Design review of a minibinder against a Kaistia LprI family protein

The starting design was a 64-residue minibinder that laid its second and third helices against a largely helical, acidic face of the target, a lysozyme inhibitor LprI family protein from Kaistia. All structures and binding outcomes described here were computed, not measured.

Target sequence: MLIWKSSAAAAILLALVTAAPASAQPAADAAATDPIDAELSRCLDSKDGESTAGMLVCLDAAYAAWDKELNTTYQALFKSLDSKSRGLLKRSQRQWVAFRDAERKFWQAPWTAGRGTLINVTLDQANVDLVKSRVLALRSYSNP

Starting binder sequence: SEEEWAKRVVREFLEDAKRRGIEGIEAIQLEFREFIKEKGYNEYYWLLIRVLVEEMKKEAERAA

From binder helix 2, Ile25, Glu26 and Gln29 gathered around the target's Val57, while Arg33 formed salt bridges with its Asp60 and Asp124. From helix 3, Trp46 lay among the target's Tyr63, Arg104, Trp107, Asp124 and Asn127, Ile49 and Val53 rested on its Asp60, and Arg50 paired with its Asp67.

Round 1 tried R50E in helix 3, and the design ranked lower than the start. Arg50 had lain along the target's Tyr63 and Ala64 and bridged to Asp67, whereas the variant could not be placed with confidence. Glutamate probably turned an attraction into a repulsion.

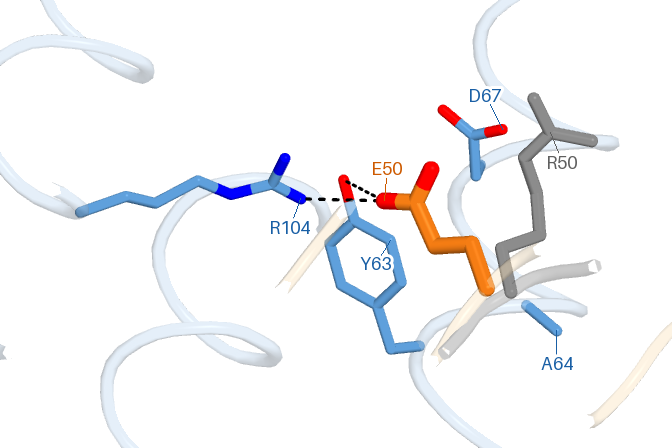
R50E near the target's Tyr63, Ala64, Asp67 and Arg104, with the old side chain gray, the new one orange and target residues blue. Only one of the repeated predictions is pictured each time, with dashes for its possible hydrogen bonds; the text goes by what most predictions agree on, which may be fewer bonds.

Round 2 combined I25L and R33F in helix 2, giving a poorer predicted binder. No reliable pose emerged. Phenylalanine could not replace Arg33's salt bridges to the target's Asp60 and Asp124, a plausible cause, although the reshaped side chain beside its Val57 may also have mattered.

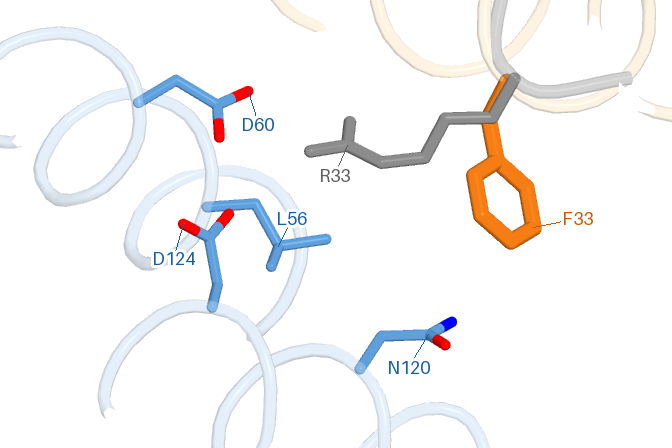
R33F, overlaid on the earlier pose, with the target's Leu56, Asp60, Asn120 and Asp124.

In round 3, E26L in helix 2 was disfavored by the calculation. Glu26 had touched the target's Ala53, Gly54 and Val57 while sitting near the like charge of Asp48. Leucine might have been expected to relieve that repulsion, yet the docking became uncertain, a result the contacts did not explain.

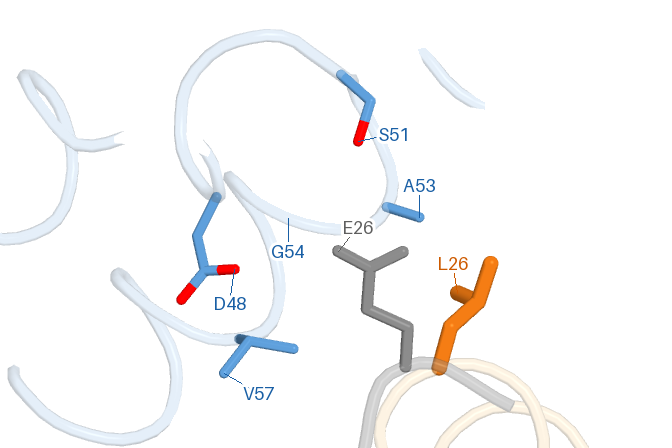
E26L beside the target's Asp48, Ser51, Ala53, Gly54 and Val57.

Round 4 made Q29W in helix 2 and Y45L in helix 3, and the modelled interface deteriorated. Gln29 had hydrogen-bonded to the target's Asp60, while Tyr45 only grazed its Gln108. The variant had no dependable pose; tryptophan may have been too bulky, but the swaps were not separated.

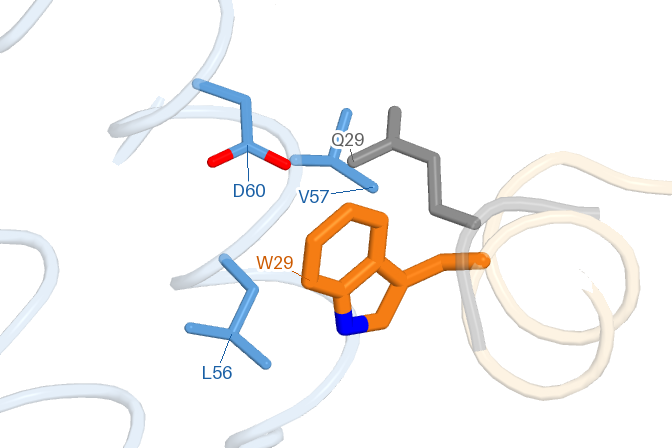
Q29W, overlaid on the earlier pose, with the target's Leu56, Val57 and Asp60.

Round 5 paired N42Q, in the loop before helix 3, with Y45R, and the design ranked far higher. Both positions had only brushed the target's Gln108. Now Gln42 made a backbone hydrogen bond with it, and Arg45 formed a salt bridge with the target's Asp124. Either could have helped, and both were carried into the current lead.

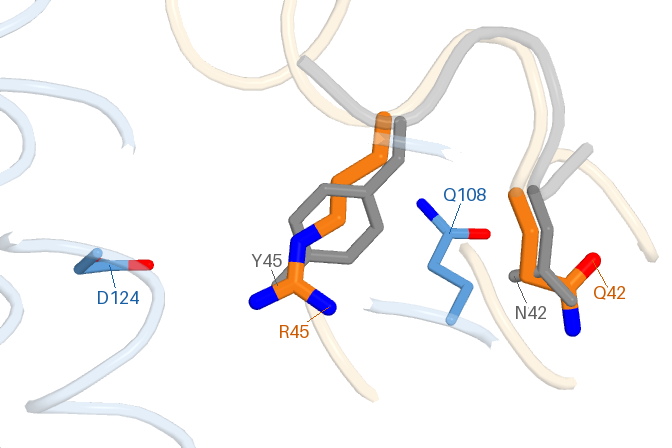
Y45R and N42Q with the target's Gln108 and Asp124.

With Q29H in round 6, the modelled interface improved greatly. Histidine gave up glutamine's contacts with the target's Leu56, including a backbone hydrogen bond, but kept Val57 and both packed against and hydrogen-bonded to Asp60. Elsewhere, binder Glu26 gained a hydrogen bond to the target's Ser51, and Val53 reached its Ala61. A compact polar ring seemed to seat the helices better, and His29 joined the current lead.

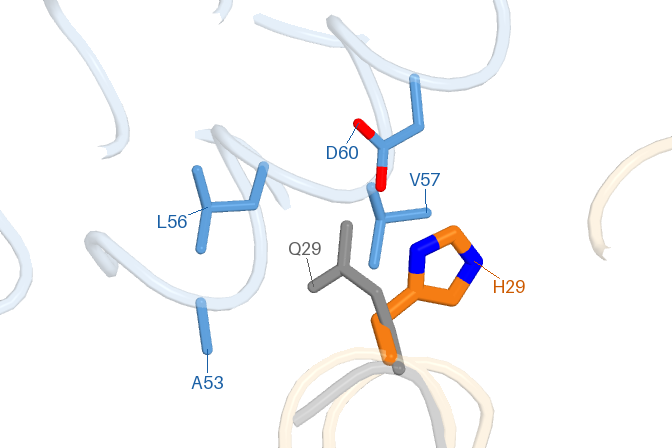
Q29H among the target's Ala53, Leu56, Val57 and Asp60.

Round 7 introduced V53T in helix 3, which made a much poorer predicted binder. Threonine still touched the target's Ala61 and Ala64 but lost Asp60, and binder Trp46 lost its backbone hydrogen bond with the target's Tyr63. Since the two side chains are similar in size, a hydroxyl probably suited this alanine patch less than a methyl did.

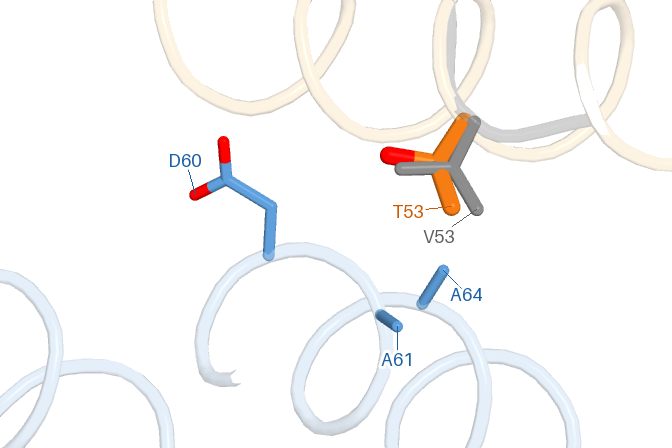
V53T against the target's Asp60, Ala61 and Ala64.

Round 8 tested Q42N, and the ranking was essentially unchanged. Asparagine made the same backbone hydrogen bond with the target's Gln108, suggesting that glutamine's extra length mattered little. The current lead kept Gln42.

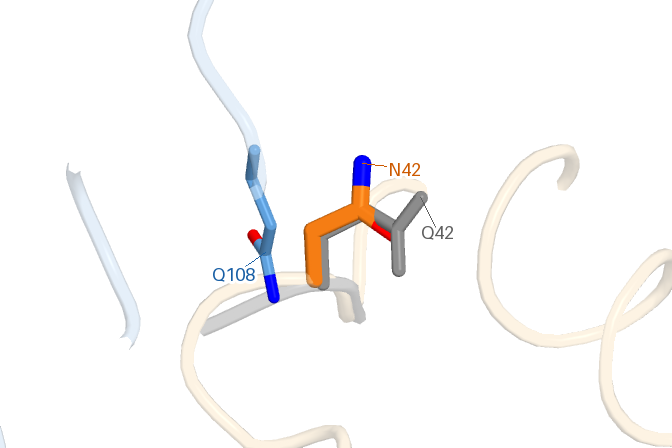
Q42N next to the target's Gln108.

In round 9, L30R in helix 2 and L47E in helix 3 together ranked lower. Glu47 formed a salt bridge with the target's Arg104, where leucine had only skimmed its Tyr63. However, Arg30 lost most of leucine's contact with the target's Ala53, and binder Glu26 let go of Ser51. The new ion pair apparently did not make up for these losses.

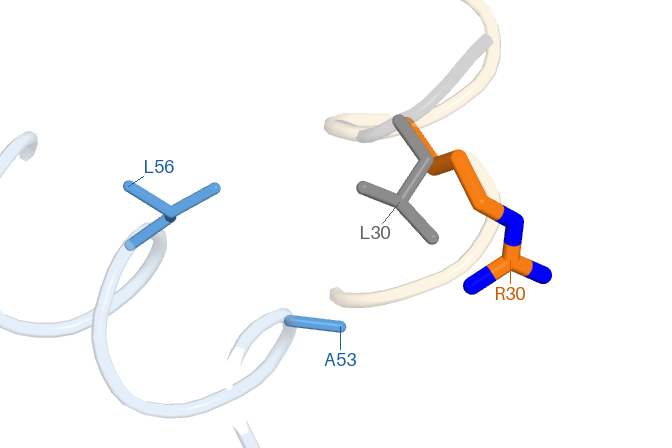
L30R near the target's Ala53 and Leu56.

Round 10 brought R33S and Q42M, a pair strongly disfavored by the calculation. Met42 kept the backbone hydrogen bond with the target's Gln108 and added packing there. Ser33 had no lasting contact, forfeiting arginine's hold on the target's Leu56, Asp60 and Asp124. That was the likelier cause, though it was not tested alone.

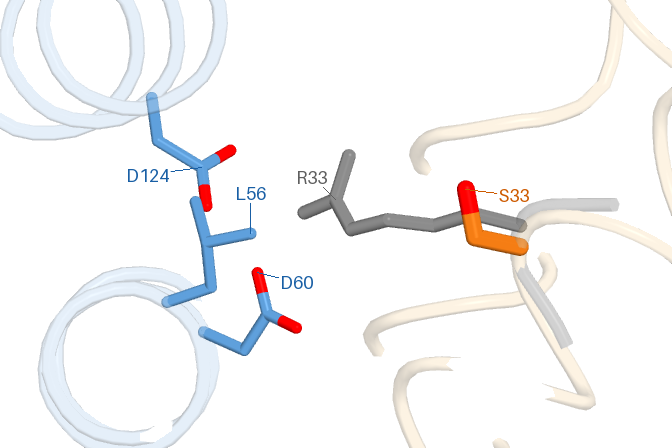
R33S with the target's Leu56, Asp60 and Asp124.

Round 11 applied L30W and I49K, and the modelled interface deteriorated sharply. The leucine had rested on the target's Ala53 and the isoleucine on its Asp60, but the variant found no convincing placement. A positive charge near the aspartate did not rescue it, and either the bulky ring or the lost isoleucine packing could have been responsible.

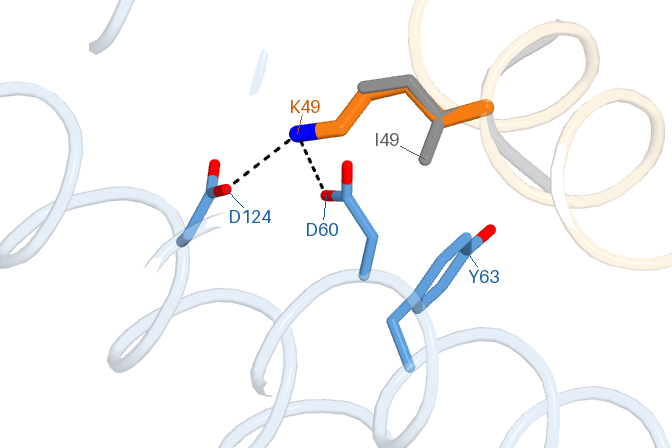
I49K near the target's Asp60, Tyr63 and Asp124.

Round 12 made L30K alone, and the result was a poorer predicted binder. Lysine did not maintain leucine's contact with the target's Ala53. As with arginine earlier, a long charged side chain seemed a poor match for this small nonpolar spot.

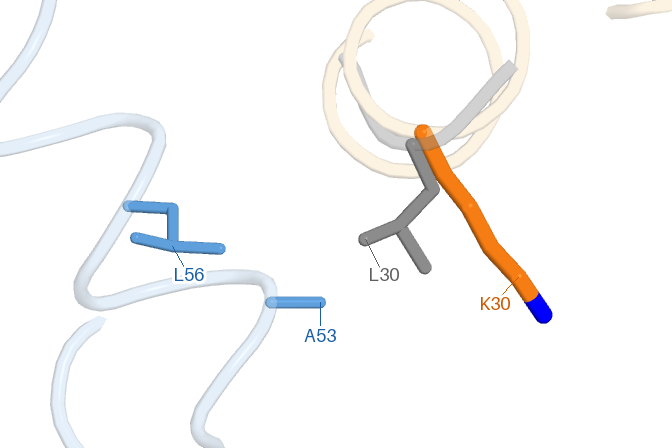
L30K beside the target's Ala53 and Leu56.

The round 13 swaps, I25A and W46T, ranked far lower. Both shortened a side chain, and the pose became unreliable. Ile25 had touched only the target's Val57, whereas Trp46 had spanned its Tyr63, Arg104, Asp124 and Asn127. Losing the broad indole ring probably cost more, though the pairing left that unproven.

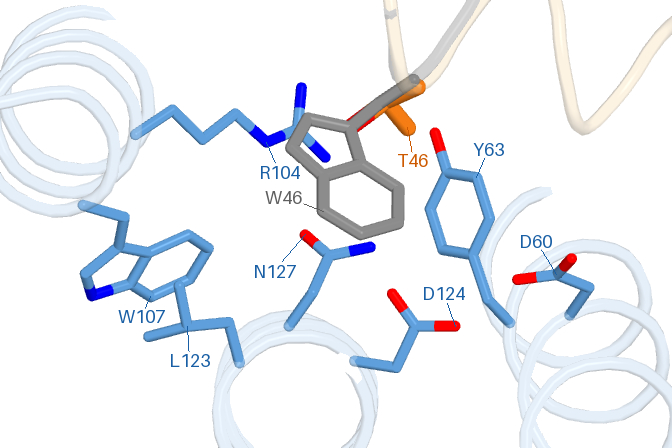
W46T, overlaid on the earlier pose, with the target's Asp60, Tyr63, Arg104, Trp107, Leu123, Asp124 and Asn127.

Round 14 joined E26N with R33S, and the calculation heavily disfavored the variant. No trustworthy pose remained. Serine again removed the charge facing the target's Asp60 and Asp124, while the shorter asparagine may have fallen short of its Ser51, Ala53 and Gly54.

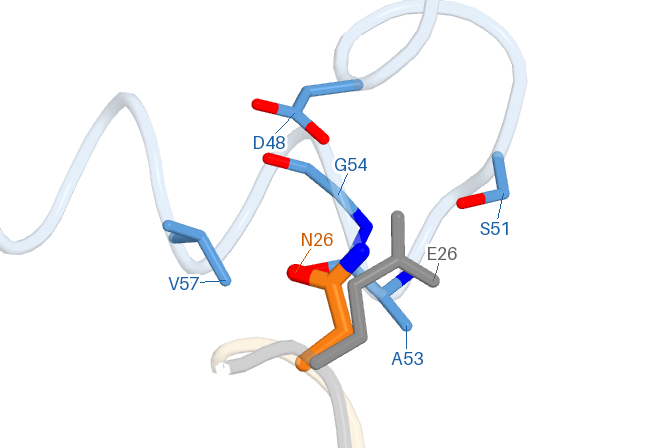
E26N, overlaid on the earlier pose, with the target's Asp48, Ser51, Ala53, Gly54 and Val57.

Round 15 tried H29F and I49Y, yielding a far poorer predicted binder. Both original side chains had pressed on the target's Asp60, and the variant could not be docked with confidence. Phenylalanine lacks histidine's hydrogen-bonding nitrogens, and tyrosine may have crowded the same aspartate.

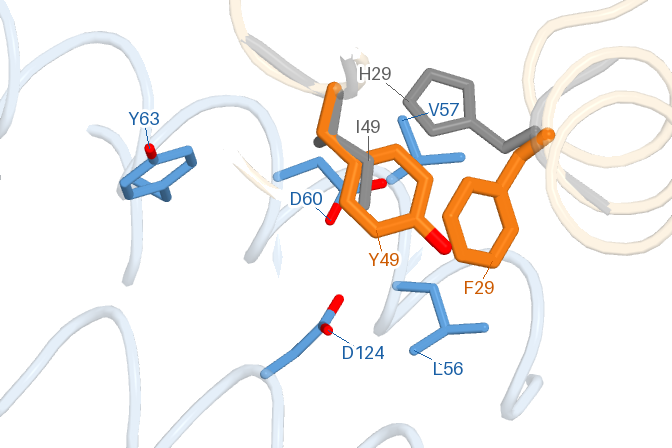
H29F and I49Y, overlaid on the earlier pose, with the target's Leu56, Val57, Asp60, Tyr63 and Asp124.

Round 16 made I25T and R45Y, and the modelled interface improved. Threonine, branched like isoleucine, kept the contact with the target's Val57. Arg45 no longer bridged to Asp124 in the current lead, and the restored tyrosine likewise only grazed the target's Gln108. Binder Glu26 traded its bond to Ser51 for packing on Val57, and Trp46 added contact with the target's Leu123. These shifts did not show which swap helped, and both were kept.

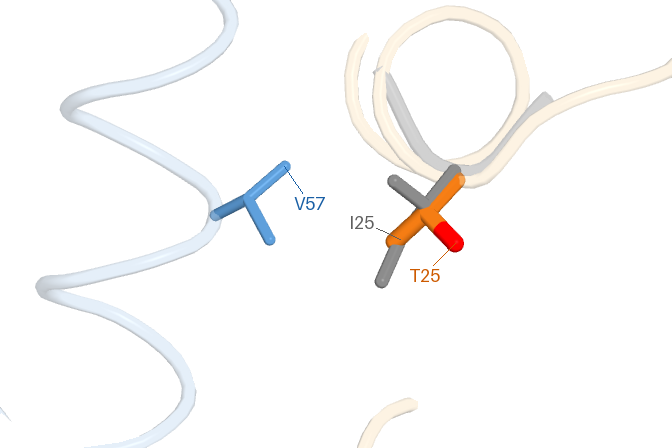
I25T against the target's Val57.

That design was the best overall, with a confidently predicted interface and a ranking far above the start. It differed from the start only by I25T, Q29H and N42Q. Because each round 5 swap was later reversed without evident loss, the source of that early gain stayed unclear.

Final binder sequence: SEEEWAKRVVREFLEDAKRRGIEGTEAIHLEFREFIKEKGYQEYYWLLIRVLVEEMKKEAERAA

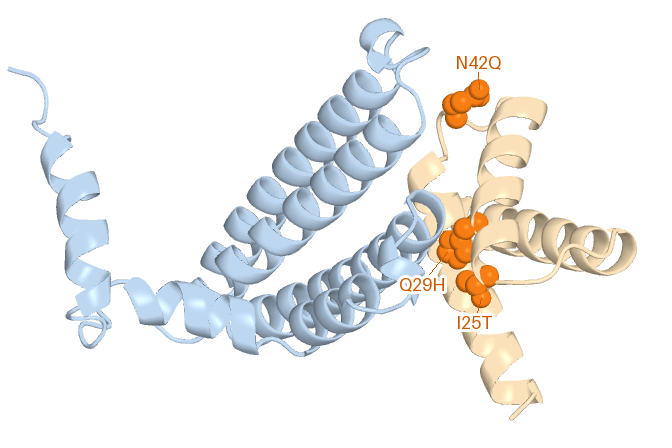
The final complex, with the target pale blue, the binder pale orange and side chains that differ from the start as orange spheres.

Overall, the predictions favored a binder that met the target's acidic residues with well-placed partners: His29 at Asp60, Arg33 at Asp60 and Asp124, and Arg50 at Asp67. They also favored nonpolar packing, with a large aromatic at binder position 46 beside the target's Tyr63 and Arg104, Val53 over its Ala61 and Ala64, Leu30 on its Ala53, and Ile49 against its Asp60. The evidence for Arg33, Trp46 and Ile49 came only from paired swaps. Binder Glu26 was best retained despite the nearby like charge, while positions 25, 42 and 45 had some latitude. The calculations argued against an acid at binder position 50, a hydroxyl at 53, a long basic side chain at 30 and, less certainly, bulky or nonpolar aromatics crowding the target's Asp60.